# Substitutions in a minibinder against a Spo0A C-terminal domain protein

The starting design was a helical minibinder of 88 residues, modelled against the sporulation initiation factor Spo0A C-terminal domain-containing protein of a Clostridiaceae bacterium.

Target: MMQIYPEVLIRSILGPGRGNTRPFAYAVYITAERLFAQHMTIDELLFTKDIYCAVAKRLGGHPDSITRQIERVAGRCREKLCKEGLSRRYLGRAGGGSCSPHMLIICFAVYAYLGTPFYEALSLYPELFAGRPPRGAHVAAAPRLCASGPKGESPAP

Starting design: SERPRRAAERLVRELVREARRRARREGISLDRAMREVFRDYLEMLDRAYGRILDSADIAAVKRRLRRLFASDRVRRVLARVQAEERAA

The binder's first helix ran along the target from Tyr125 to Ala137, while its second hydrogen-bonded to the backbone of Phe129 and Ala130. Ile52 and Leu53, in the following binder loop, rested on a hydrophobic target surface formed by Ile42, Met103, Phe118 and Leu122. The third helix covered the target's Pro126 and made a salt bridge to its Arg93.

All structures and effects on binding described here were computed, not measured. Each variant was compared with the baseline, the best design up to that point.

## 1. L53K

The modelled interface deteriorated with L53K. The binder's Leu53 had packed against the target's Phe118 and Leu122, and the lysine variant could not be placed reliably. A charged group was probably costly on so nonpolar a surface.

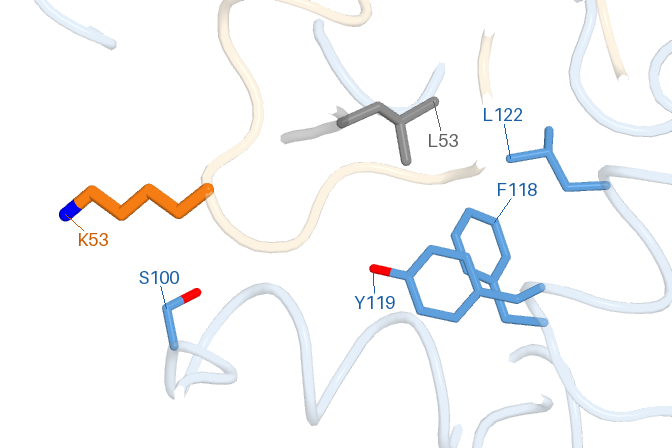
L53K laid onto the earlier pose near Phe118, Tyr119 and Leu122, with the old side chain gray, the new one orange and target residues blue. The close-ups each come from a single predicted structure, whose polar contacts are dashed; the description keeps to bonds found in a majority of the models.

## 2. L53M

L53M scored below the baseline and left the binding position uncertain. Methionine is hydrophobic, but longer and more flexible than leucine, which suggested that the target's Phe118 and Leu122 called for a particular shape as well as a nonpolar partner.

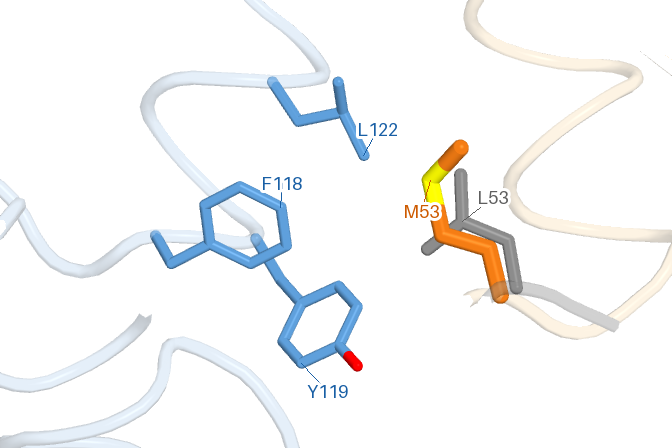
L53M beside the target's Phe118, Tyr119 and Leu122.

## 3. L11F/R21K

The L11F/R21K variant was predicted to bind more weakly, and no dependable arrangement emerged. In the binder's first helix, Leu11 had touched the target's Ala130, whereas Arg21 had no consistent partner. The phenyl ring may have been too bulky, although its effect was not isolated.

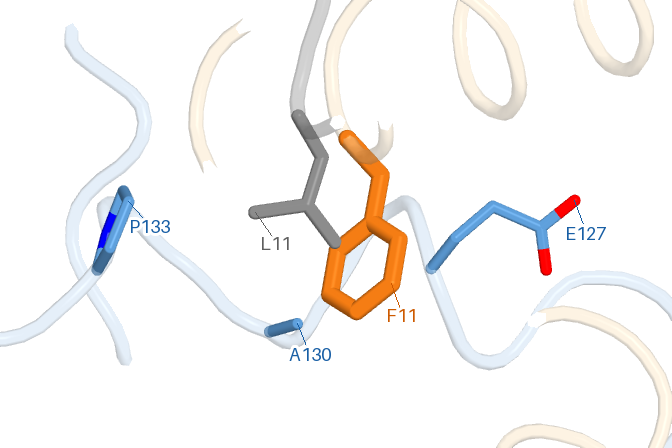
L11F near the target's Glu127, Ala130 and Pro133.

## 4. Y49E

Y49E was expected to hurt binding. Tyr49, in the binder's second helix, had lain against the target's Ile42 and hydrogen-bonded to the backbone of Phe129. The glutamate variant lacked a well-defined pose, perhaps because a carboxylate suited neither a hydrophobic neighbour nor a backbone carbonyl.

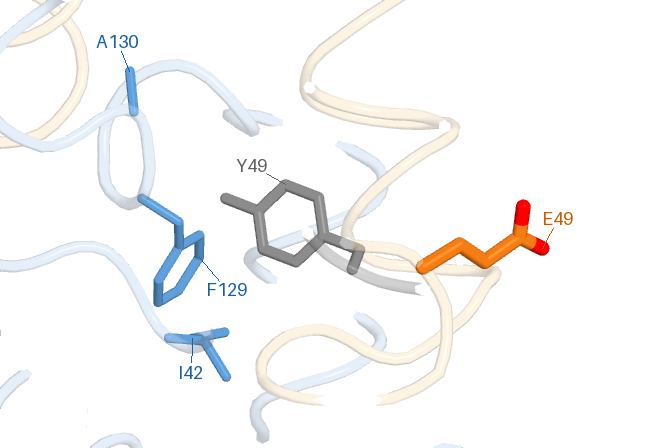
Y49E laid onto the earlier pose beside the target's Ile42, Phe129 and Ala130.

## 5. R10L/Y41F

With R10L/Y41F, the design fell below the baseline and could not be positioned with confidence. The binder's Arg10 had contacted the target's His39, while its Tyr41 had packed on Pro134 and hydrogen-bonded to the backbone of Ala130. Both substitutions removed polar groups, and either loss could have mattered.

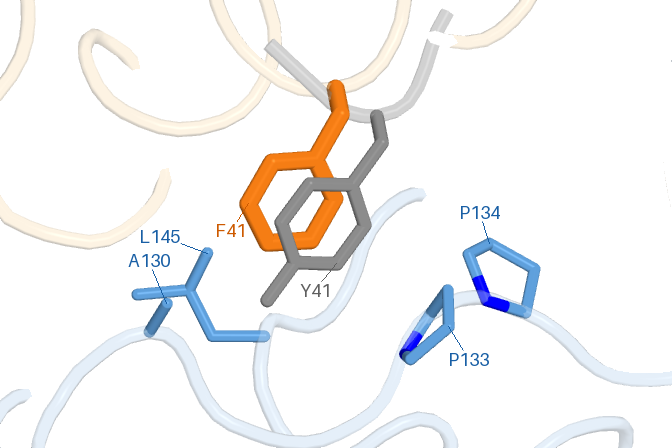
Y41F near the target's Ala130, Pro133 and Pro134.

## 6. R64S/L65Y

R64S/L65Y weakened the predicted binding. Both original residues, in the binder's third helix, had covered the target's Pro126, and Arg64 had also bonded to the backbone of Leu124. No trustworthy pose remained; serine may have been too short, or tyrosine too large.

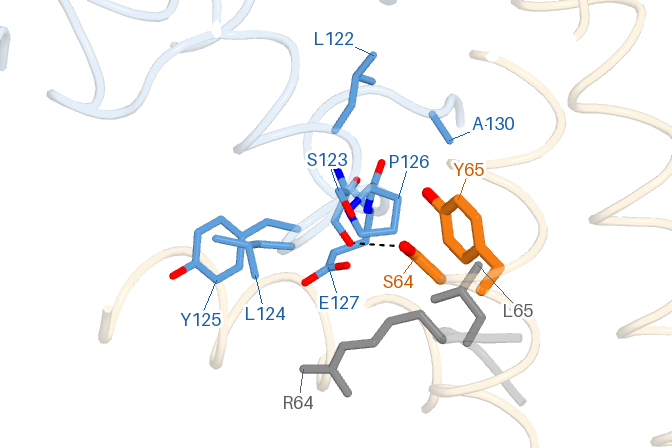
R64S/L65Y beside the target's Leu124, Pro126 and Glu127.

## 7. I52Y

The modelled interface improved greatly with I52Y, which became the baseline. In the binder loop, Ile52 had reached only the target's Ile42 and Met103. Tyrosine kept both and added Asp43, His102 and Ile106. The backbone of binder residues 49 to 51 also gained hydrogen bonds to Asp43, although Tyr49 lost its packing on Ile42. The larger ring apparently filled a site that isoleucine had only partly occupied, and may thereby have steadied the loop.

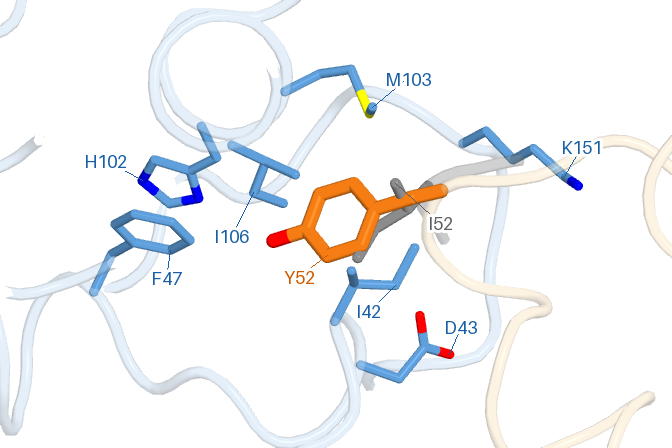
I52Y among the target's Ile42, Asp43, His102, Met103 and Ile106.

## 8. E18Y/F69Y

E18Y/F69Y scored far below the new baseline. In the first helix, Glu18 had hydrogen-bonded to the backbone of the target's Gly136, whereas Tyr18 lay against Pro133. Binder position 69 made no lasting target contact with either side chain, and the binder's Arg51 gained one with Asp43. These modest changes did not readily explain so large a decline.

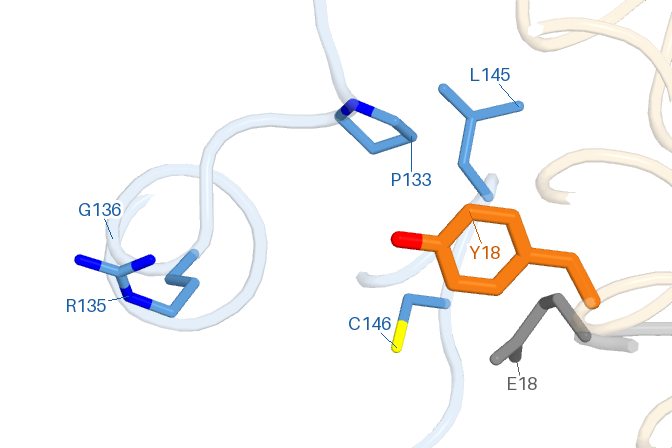
E18Y near the target's Pro133, Arg135 and Gly136.

## 9. E18Y/Y49L

Binding was predicted to be weaker for E18Y/Y49L. The binder's Tyr18 packed on the target's Gly136 and Ala137 in place of the glutamate's hydrogen bond. Tyr49 had touched the target's Thr41 and bonded to Asp43, Phe129 and Ala130, but leucine merely grazed Asp43 and Phe129. The binder shifted, its Leu45 replacing Leu11 against Ala130. Lost hydrogen bonds at either position could have contributed.

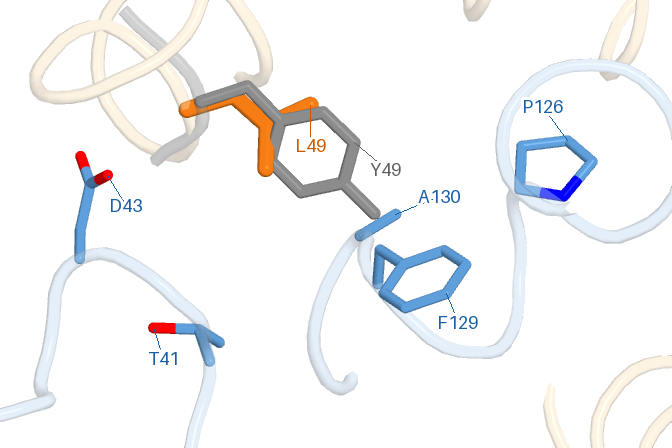
Y49L beside the target's Thr41, Asp43, Phe129 and Ala130.

## 10. R22K/L53V

R22K/L53V caused a marked deterioration of the modelled interface. Binder position 22 had no regular target partner before or after. Leu53 had spanned the target's Ile42, Phe118 and Leu122, but the shorter valine reached only Leu122, and new contacts from the binder's Ala48 and Tyr49 did not compensate. Together with the lysine and methionine results, this suggested that leucine's size and branching fitted the site particularly well.

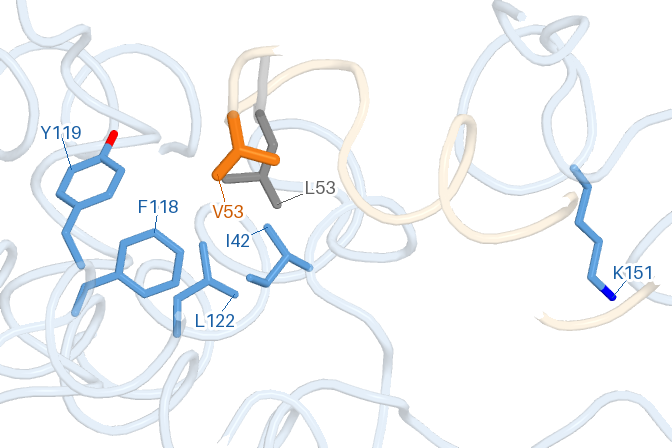
L53V near the target's Ile42, Phe118 and Leu122.

## 11. D57E

D57E left predicted binding essentially unchanged and was not carried forward. Either acid in the binder's third helix formed the salt bridge with the target's Arg93, so charge seemed to matter more than length. As the pose shifted, the binder's Leu53 met Tyr119, while its Met44 left Pro134 and residues 49 and 50 lost their backbone bonds to Asp43.

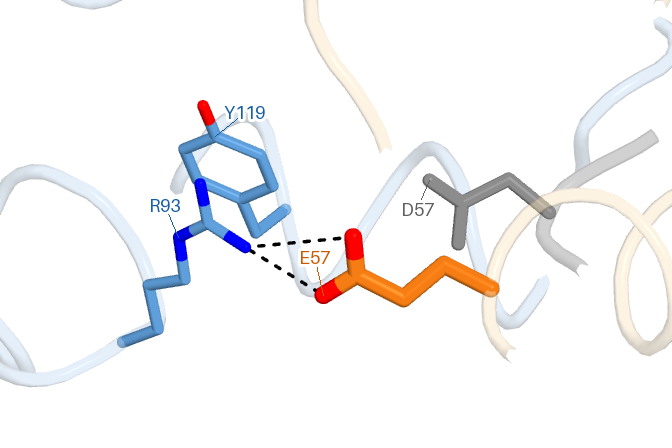
D57E with the target's Arg93 and Tyr119.

## 12. P4W/L15E

The P4W/L15E pair was expected to hurt binding considerably. The binder's Pro4 had packed on the target's Tyr125 and Leu128, but tryptophan retained only Tyr125. Glu15 scarcely reached Pro133, on which leucine had rested. The binder moved, and its Arg10 and Leu11 lost packing too, suggesting that added bulk, added charge or both had unseated the first helix.

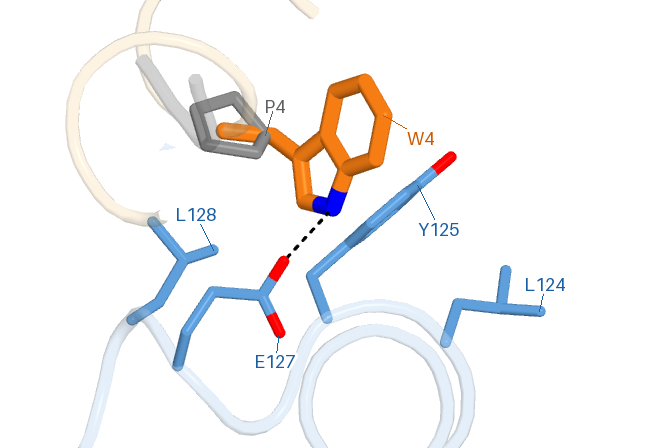
P4W near the target's Tyr125, Glu127 and Leu128.

## 13. R10H/E14P

R10H/E14P scored much lower than the baseline and yielded no reliable pose. The binder's Arg10 had packed against and hydrogen-bonded to the target's His39, and its Glu14 had touched Pro133. Proline lacks the amide hydrogen needed in mid-helix and may have distorted the first helix, though the shorter histidine could also have been responsible.

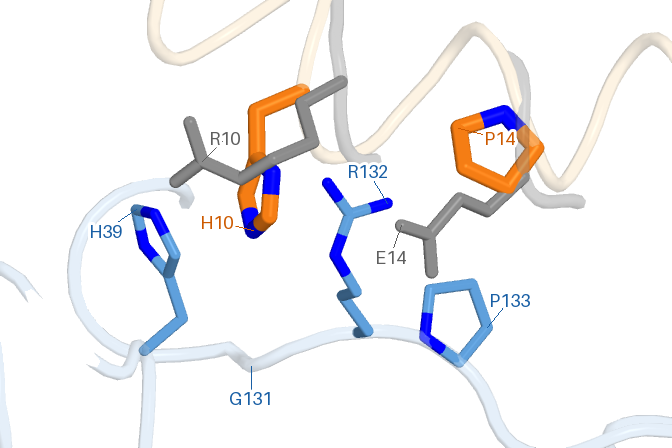
R10H/E14P near the target's His39, Arg132 and Pro133.

## 14. L11V/Y41R

L11V/Y41R was predicted to bind more tightly, and both substitutions were carried forward. The binder's Leu11 had touched the target's Ala130 and Pro133, whereas valine met Glu127. Tyr41 had bonded to the Ala130 backbone and packed on Pro133; arginine instead lay along Gly131 and Arg132, bonding to the Gly131 backbone.

The pose shifted, so that the binder's Arg3 gained the target's Gln3 and Leu114 and its Ala8 gained Tyr125, while its Ala7 and Arg10 lost packing. A smaller residue at 11 may have let the helix resettle, and arginine may have suited the exposed loop backbone, but their contributions could not be separated.

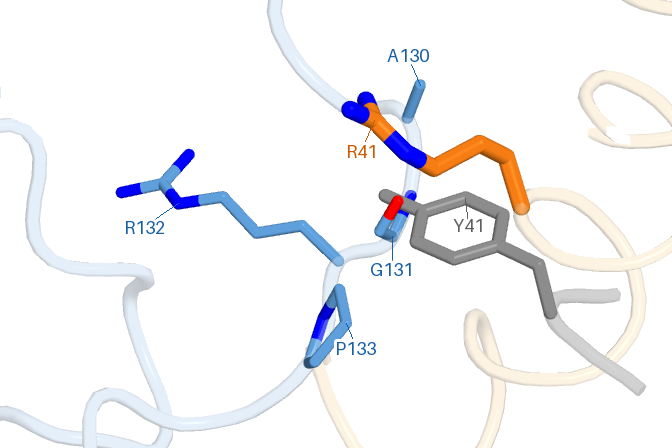
Y41R beside the target's Ala130, Gly131, Arg132 and Pro133.

## 15. L68F

The modelled interface deteriorated sharply with L68F. At this position in the binder's third helix, phenylalanine packed on the target's Glu127 as leucine had, but the binder's Val11 lost its contact with that residue. The ring possibly crowded the space shared by the two helices.

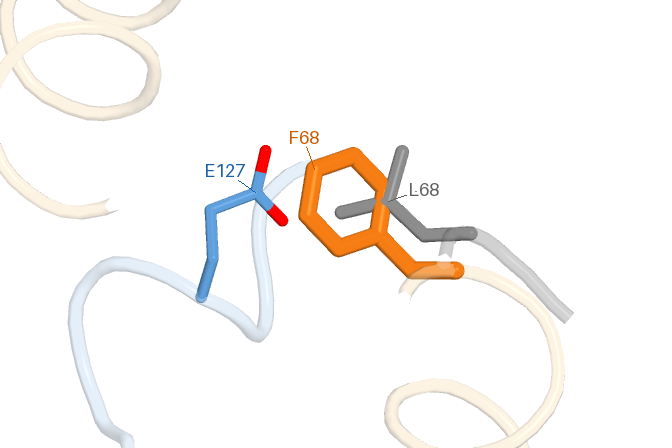
L68F against the target's Glu127.

## 16. Y49L/R51K

Y49L/R51K scored above the baseline and replaced it. The binder's Tyr49 had packed on the target's Ile42 and Phe129 and bonded to the Phe129 backbone, whereas leucine only brushed them. Lys51 did not maintain the arginine's contact with Asp43. The binder's Leu53 moved from Phe118 to Tyr119, and its Leu65 left Ala130.

These changes, mostly losses, did not explain the gain. Y49L had also been part of a lower-scoring variant with E18Y, so its effect may have depended on the accompanying substitutions.

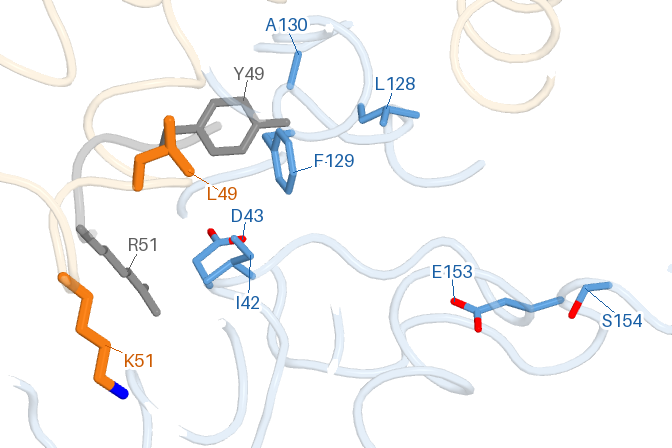
Y49L/R51K near the target's Ile42, Asp43 and Phe129.

## 17. P4V/L49E

Much weaker binding was predicted for P4V/L49E, which adopted a different pose. The binder's Pro4 had rested on the target's Leu114 and Tyr125, but valine met Arg88 instead. Glu49 made only a glancing contact with Asp43, in place of leucine's with Ile42 and Phe129. Repulsion between the acids would be consistent with the Y49E result, although losing proline may also have mattered.

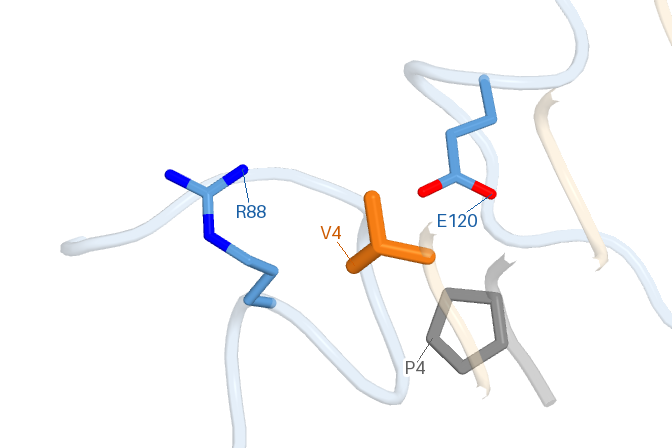
P4V with the target's Arg88 and Glu120, the old binder laid onto the new pose.

## The best design and what the target favored

The best design carried L11V/Y41R/Y49L/R51K/I52Y. It scored far above the starting design, and its interface was predicted with confidence.

Final design: SERPRRAAERVVRELVREARRRARREGISLDRAMREVFRDRLEMLDRALGKYLDSADIAAVKRRLRRLFASDRVRRVLARVQAEERAA

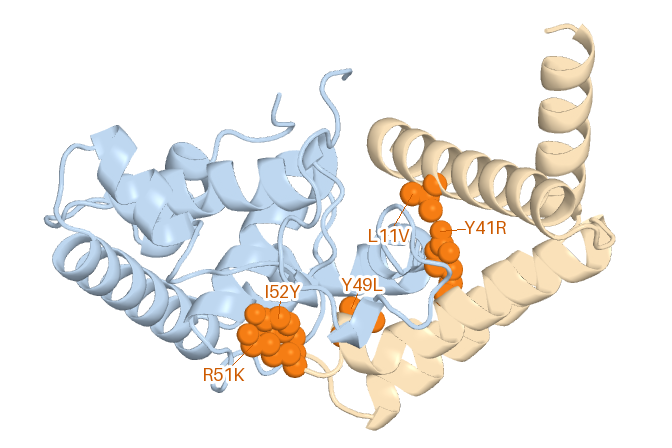
The final complex, with the target pale blue, the binder pale orange and side chains that differ from the start as orange spheres.

Most clearly, the predictions favored tyrosine at binder position 52, against the target's Ile42, His102, Met103 and Ile106. Beside it they favored leucine at 53, finally resting on Tyr119, over a charged, longer or shorter residue. Either acid at binder position 57 could pair with the target's Arg93.

The target's stretch from Leu122 to Ala130 carried much of the remaining interface. It was met by compact nonpolar binder residues (Pro4, Ala8, Val11, Leu45, Val61, Leu65 and Leu68) and by arginines: Arg41 rested on Ala130, Arg64 bonded to Ser123, and Arg73 paired with Glu127. The binder's Arg3 also bonded to the target's N-terminus. Val11 with Arg41, and Leu49 with Lys51, were supported only as pairs.

The predictions argued against glutamate at binder position 49 and phenylalanine at 68. Less certainly, since the evidence came from paired substitutions, they disfavored aromatic rings at 4, 11, 18 and 65, an acid at 15, and proline in the middle of the first helix.